The target was a response regulator from Rhodoblastus.

Target sequence: MARRLLVVDDDPILAFLVAEWLMEIGCEVVGPARSVSAALELVEREGEALDGALLDVALDGEDSYPIADALALYGIPYAFVTGHGIGALAPGYRDAPALTKPFQFEDLQRTIDGLIALRGREKAE

Starting minibinder sequence: SRLARILERFEREIAEYPPEELSEEQYAQASAVFENALRLIRDPGDRRLVYRLYRRFRERYAAR

Predicted complex (target, then binder):
Amino acid sequence: MARRLLVVDDDPILAFLVAEWLMEIGCEVVGPARSVSAALELVEREGEALDGALLDVALDGEDSYPIADALALYGIPYAFVTGHGIGALAPGYRDAPALTKPFQFEDLQRTIDGLIALRGREKAE
Amino acid sequence: SRLARILERFEREIAEYPPEELSEEQYAQASAVFENALRLIRDPGDRRLVYRLYRRFRERYAAR
């Protein structure tokens, strides 16, 4: 079964690129969601069916930390996508994996492989 | 190569945006992807394709 990855980013160009690359990896894309409220609706709807998420830190003047908090409640691993590096994340979120813009396909693939591995350990069978 | 085909679709998506609507961050991300693809792709036909895509991108967006 294809892994289901939530994408949250209000940048339509980056969202397109990420979606194309995720499909190339063999993932199913949920979203992209362009706002905190849209993303929270998807997290509630999908719940544990999500295998991971990529969260742009800034969403049109809001930050994505509420989405990260919601994902954590479902035990869904996530990574941030940021233009400012890990040091720009709020202190409580600096342990999360981060993908720094600009990034390449290989960077995305490594990030996704890491999230899938975390999900597999959490679902231990 | 799949990378070349993805970049062809990517360039078409970018082209929907007038130069004034492309942010510096978006320009940097796209540039990095094209430049990296030119380093990685060895097939001459795919290299020519990606080179053309990148040249069109620069001609349209670098002068904004």
């Amino acid at each position: 079964m294809a892994r289901r990855l939530l994408v949250v980013d209000d940048d339509p160009i980056l969202a397109f690129l990420v979606a194309e690359w995720l499909m190339e990896i063999g993932c199913e894309v949920v979203g992209p969601a362009r706002s905190v409220s849209a993303a929270l609706e998807l997290v509630e709807r999908e719940g544990e069916a999500l295998d991971g998420a990529l969260l742009d830190v800034a969403l049109d003047g809001e930050d994505s930390y509420p989405i990260a908090d919601a994902l954590a409640l479902y035990g869904i691993p996530y990574a941030f996508v940021t233009g400012h590096g890990i040091g720009a994340l709020a202190p409580g979120y600096r342990d999360a994996p981060a993908l720094t813009k600009p990034f390449q396909f290989e960077d995305l693939q490594r990030t996704i492989d890491g999230l899938i591995a975390l999900r597999g350990r959490e679902k231990a069978e | 190569s799949r990378l070349a085909r993805i970049l062809e679709r990517f360039e078409r998506e970018i082209a929907e945006y007038p130069p004034e609507e492309l942010s510096e961050e978006q320009y940097a991300q796209a540039s990095a992807v094209f430049e990296n693809a030119l380093r990685l792709i060895r097939d001459p036909g795919d290299r020519r394709l990606v080179y053309r895509l990148y040249r069109r991108f620069r001609e349209r967006y670098a002068a904004r």

Nothing was measured experimentally; all structures and binding effects are computational predictions.

The first design, A32R, appeared in the predictions to compromise binding. In the binder's second helix, A32 lay against target P102 and made a backbone hydrogen bond to target Q104. Arginine kept the proline contact but lost the bond, suggesting that a long side chain fitted poorly here. The starting sequence remained the incumbent.

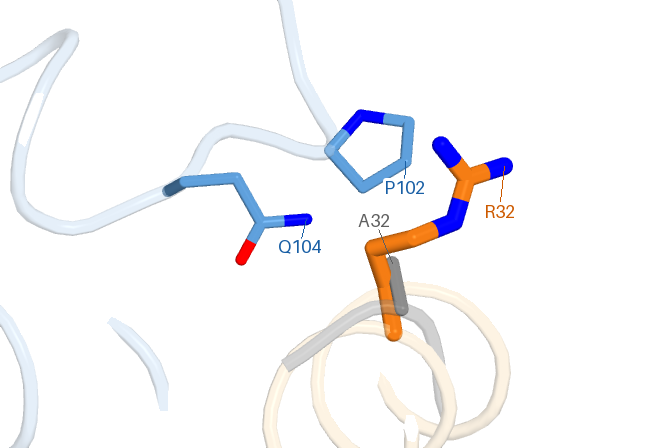
A32R beside target P102 and Q104, with the old side chain gray, the new one orange and target residues blue. These views use one predicted model apiece and draw its polar contacts as dashes; the discussion ignores those that don't recur across predictions.

In this binder, F10D/Y17E greatly reduced predicted binding. F10, in the first helix, had contacted target I13, F16 and L17, while Y17, in the following loop, had covered target P12 and I13. The variant could not be placed reliably. Two carboxylates probably suited this nonpolar patch badly, though their effects were not separated.

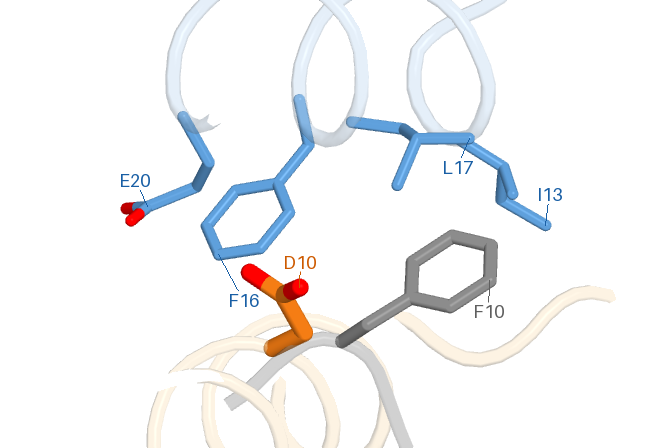
F10D, laid onto the earlier design's pose, with target I13, F16, L17 and E20.

For E25Q/Q26F, the computed verdict was much weaker binding than the incumbent's. In the second helix, E25 had formed a salt bridge with target K101, and Q26 had hydrogen-bonded to target D11. No dependable pose emerged. Glutamine lacks the charge for that bridge and phenylalanine the polar group for that bond, so either substitution could have contributed.

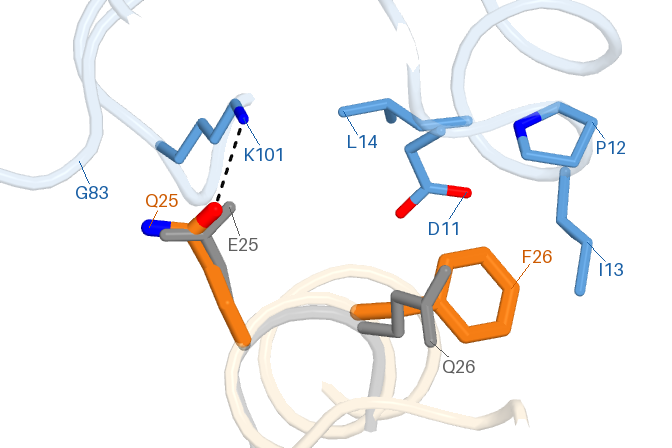
E25Q/Q26F with target D11, P12, I13, L14, G83 and K101.

Predicted affinity after I14V/Q29G fell sharply. The binder's I14, in the first helix, had touched target I13. Its Q29, in the second, had rested against target L14, L17 and P102 and hydrogen-bonded to the backbone of F103. The variant's placement was uncertain. Glycine removes that whole side chain and tends to destabilize helices, but the shorter valine may also have mattered.

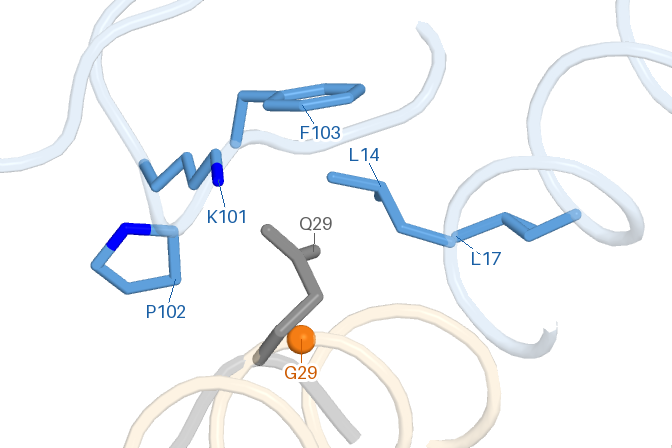
Q29G among target L14, L17, K101, P102 and F103.

As modelled, R2A appeared to boost binding. R2, at the start of the first helix, had formed a salt bridge with target E24, which alanine hardly reached, and binder Q29 also lost its contact with target L17. These losses did not explain the gain, although they suggested that the bridge was dispensable. R2A was carried forward.

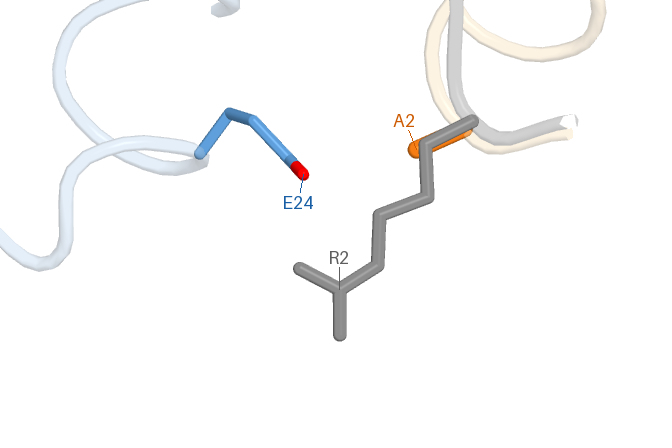
R2A next to target E24.

In the new incumbent, E13F/N36H left predicted binding about the same. In the first helix, E13 had touched only target F16, whereas phenylalanine also reached I13 and L17. In the second, histidine exchanged N36's hydrogen bond to target Q104 for one to target E24 and met target W21 and F105. The binder shifted, separating its I6 from target W21 and E24 and its R9 from target F16. Gains and losses may have cancelled, and neither substitution was kept.

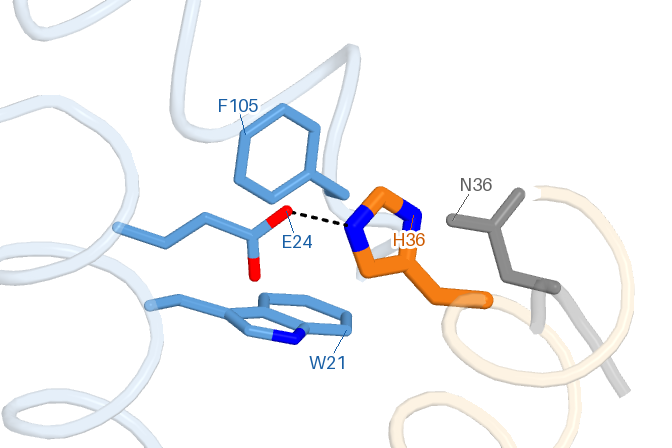
N36H with target W21, E24 and F105, the old binder laid onto the new pose.

A2L was computed to bind far more weakly than the incumbent. Leucine pressed against target E24, which alanine had only grazed, and contacts appeared elsewhere with target I13 and L17. A nonpolar group beside a carboxylate may have been unfavorable, but the contacts did not account for so large a drop. Alanine stayed.

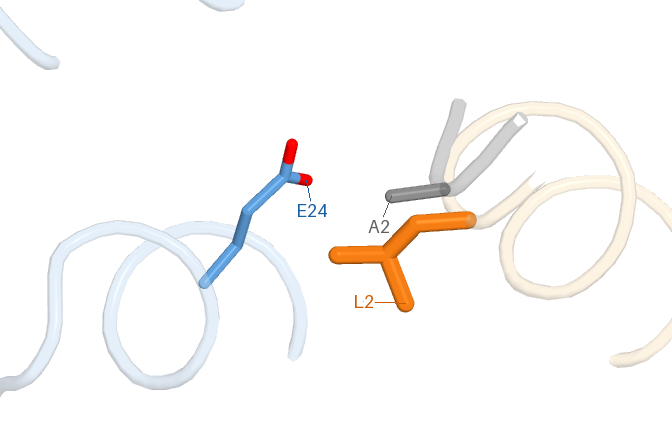
A2L next to target E24.

Expected affinity after I14W was greatly reduced. The incumbent's I14 only brushed target I13, and tryptophan made fuller contact. However, binder I6 lost target E24, binder R9 lost target F16, and binder Y17 lost target I13. The bulky ring seemed to gain its contact at the expense of the surrounding fit, and it was dropped.

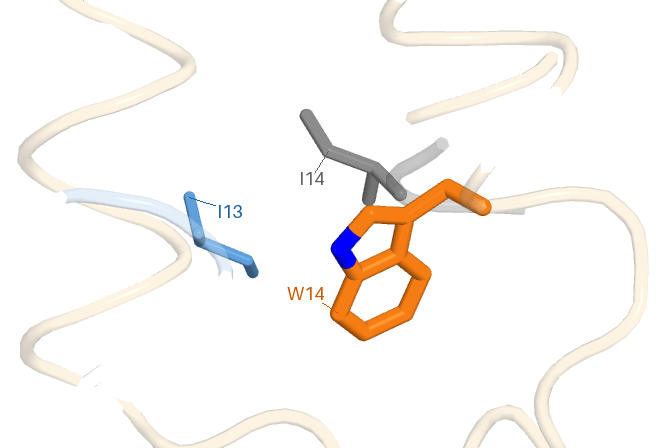
I14W beside target I13.

According to the predictions, L3M appeared to strengthen binding. L3, early in the first helix, had no consistent partner on the target, whereas methionine reached target W21 and F105. Its flexible, sulfur-containing side chain is well suited to aromatic rings, which plausibly explained the gain. L3M joined R2A in the incumbent.

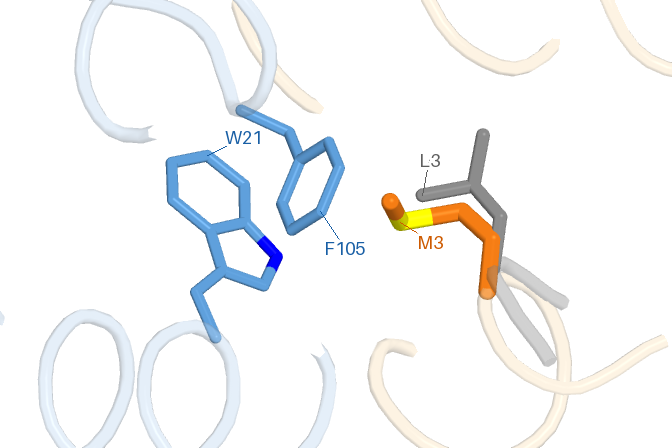
L3M with target W21 and F105.

In this background, E13F alone strongly reduced modelled binding. Phenylalanine added target I13 to the existing F16 contact, but the binder moved. Its second helix gained contacts with target I13, L14 and P102, while M3 left target W21 and F105 and I6 left target E20. Losing that hold at the start of the first helix probably outweighed the additions, and the incumbent stood.

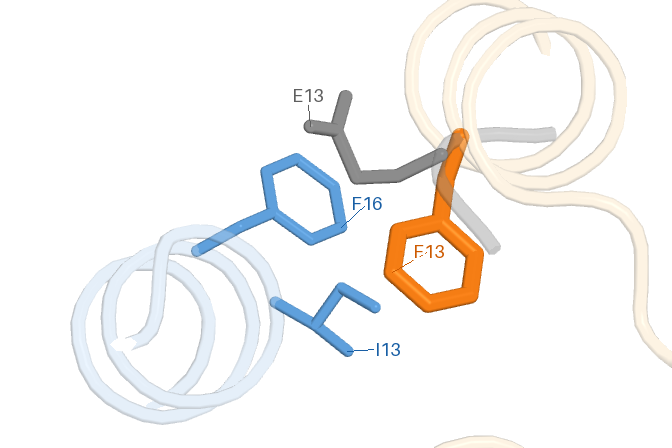
E13F with target I13 and F16.

The prediction for F10L was weaker binding relative to the incumbent. Phenylalanine had spanned target I13, F16 and L17, of which leucine retained only F16. Despite gains elsewhere, binder M3 lost both aromatic partners and I6 lost target E24. Hydrophobicity alone seemed insufficient without the breadth of the ring, so F10 was retained.

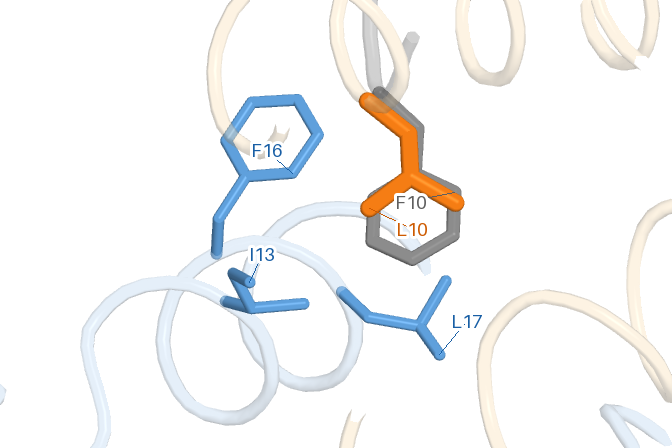
F10L with target I13, F16 and L17.

Computed affinity after Q29H dropped steeply. Glutamine had fitted against target L14 and P102 while bonding to the backbone of target F103, and the histidine variant had no trustworthy placement. Although histidine can form hydrogen bonds, its rigid ring probably could not reproduce the amide's reach and direction. Q29 stayed.

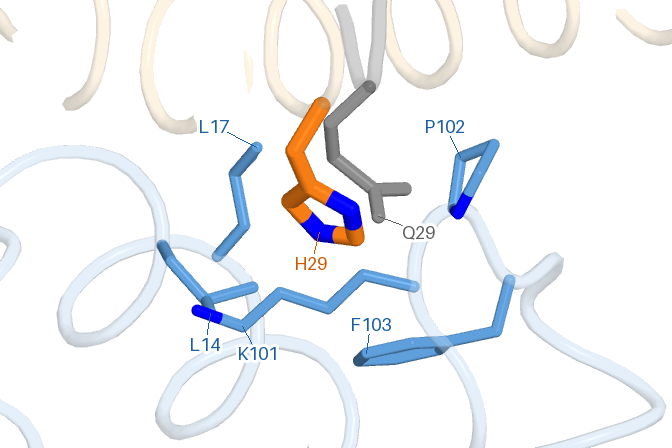
Q29H among target L14, L17, K101, P102 and F103.

By computation, E13R/A32S appeared to boost binding. Arginine preserved the contact with target F16. Serine kept alanine's contact with target P102 and its backbone hydrogen bond to Q104, and added another hydrogen bond to that same glutamine. A small hydroxyl may have suited this site, and positive charge may have suited the acidic target, but neither substitution was tested alone. Both were carried forward.

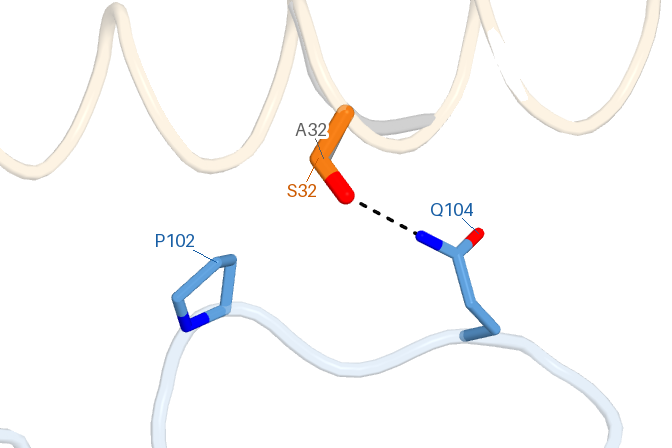
A32S beside target P102 and Q104.

In the updated binder, F10L/R13F greatly lowered predicted binding. The new F13 contacted target I13, F16 and L17, the patch that binder F10 had occupied, while L10 made no lasting contact. The pose changed, pulling binder M3 off target W21 and F105 and I6 off target E20. Moving the ring one helical turn apparently misaligned the interface, and the pair was discarded.

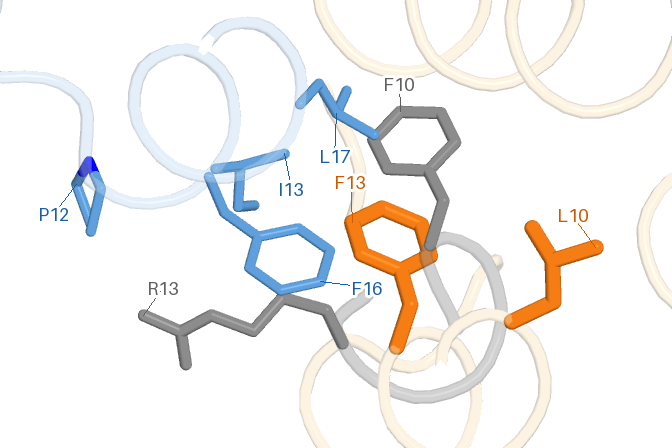
F10L/R13F with target P12, I13, F16 and L17.

For the binder substitution E20R, the computed verdict was essentially unchanged binding. This position lay in the loop between the first two helices, where neither glutamate nor arginine engaged the target consistently. That probably explained why reversing the charge mattered so little. The substitution was not adopted.

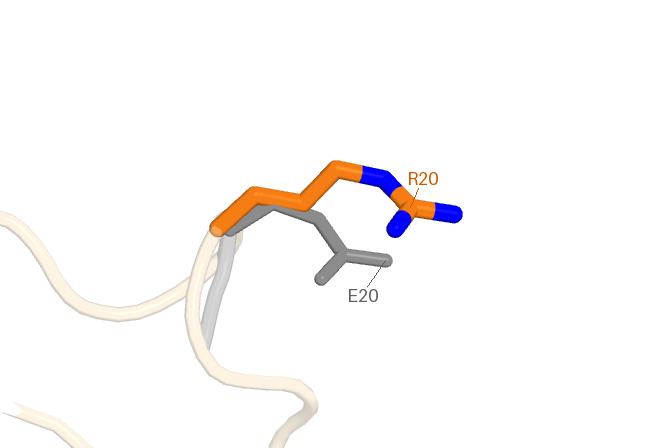
E20R in the binder, with no target residue near enough to draw.

Modelled affinity after Q29L/S32W was far lower. Leucine kept target L14 but lost P102 and the bond to the F103 backbone. Tryptophan spread across target P102, F103 and Q104 without either of serine's hydrogen bonds. Binder E25 also lost packing against target K101, as did V33 against target W21. Trading polar bonds for bulk seemed costly, though the share of each substitution was unknown, and neither was kept.

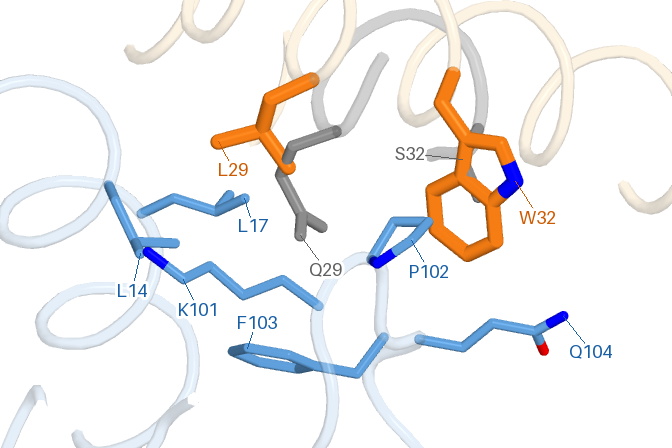
Q29L/S32W with target L14, L17, K101, P102, F103 and Q104.

In the predictions, E25S appeared roughly neutral. Glutamate had formed a salt bridge with target K101 but also sat near the like charge of target D11. Serine scarcely reached the lysine, so removing an attraction and a repulsion together may have balanced out. The incumbent kept E25.

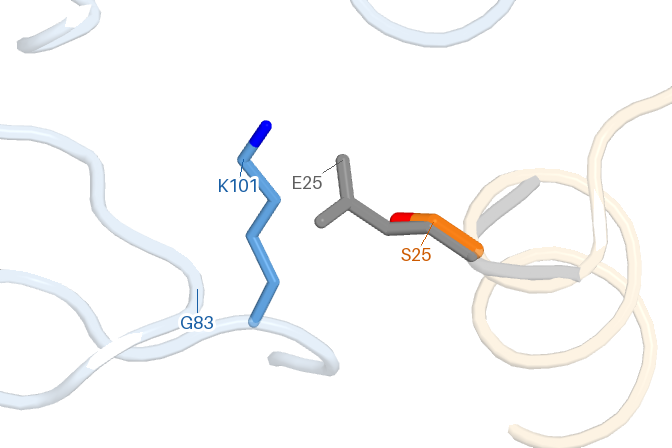
E25S with target G83 and K101.

In this binder, I14L reduced expected binding. Leucine lay more fully against target I13 than isoleucine had, so the contacts offered no explanation for the decline. Isoleucine's shape may have mattered to the binder's own packing, and it was retained.

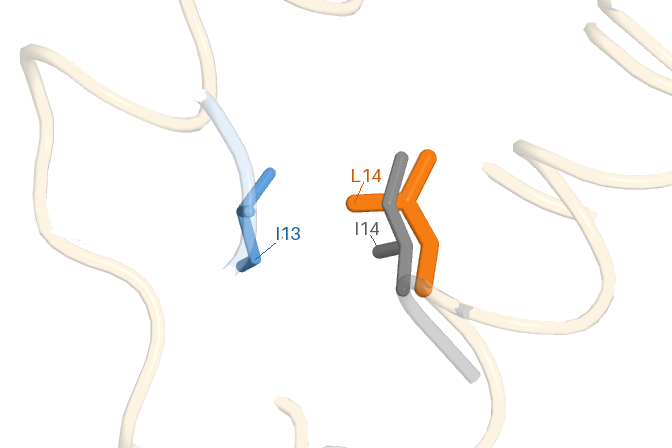
I14L beside target I13.

R13F was predicted to leave binding much weaker than the incumbent's. Arginine had rested on target F16, and the variant could not be positioned with confidence. Every earlier design with F13 had shifted, suggesting that a ring here competed for the patch normally held by binder F10. The substitution was rejected.

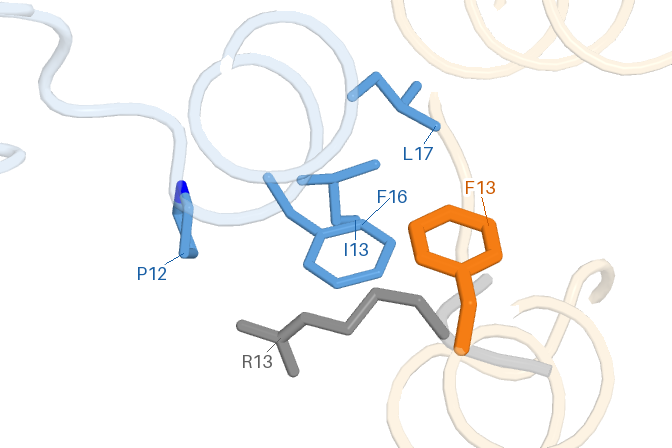
R13F with target P12, I13, F16 and L17.

The best design overall carried R2A/L3M/E13R/A32S. It was predicted to bind far better than the starting minibinder, and its interface was modelled with confidence.

Final sequence: SAMARILERFERRIAEYPPEELSEEQYAQASSVFENALRLIRDPGDRRLVYRLYRRFRERYAAR

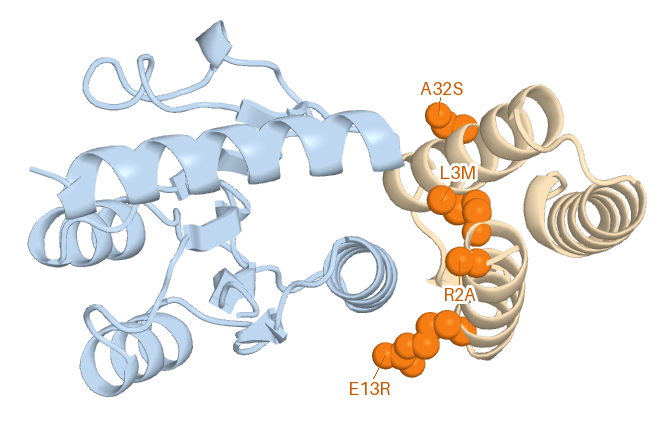
The whole final complex, with the target pale blue, the binder pale orange and side chains that differ from the start as orange spheres.

Along the binder's first helix, the predictions favored nonpolar coverage: phenylalanine at position 10 across target I13, F16 and L17, and methionine at 3 against target W21 and F105. They also preferred alanine at 2 and isoleucine at 14, although larger or differently shaped residues made more local contact. Along the second helix they favored well-placed hydrogen bonds, with glutamine at 29 for the target's F103 backbone and a small residue at 32 beside target P102 and Q104. Serine there did best, in combination with arginine at 13.

Binder I6, R9, Y17, Q26, V33 and N36 supplied further packing and polar contacts, including R9's salt bridge to target E20, but none was varied alone. Binder positions 20 and 25 each tolerated the one single substitution tried. The predictions disfavored paired acids at 10 and 17, bulk at 14 or 32, and replacement of Q29. They also disfavored phenylalanine at 13, which broke even only alongside N36H. Added contacts often came with weaker predicted binding, particularly when the start of the first helix lost its hold on the target.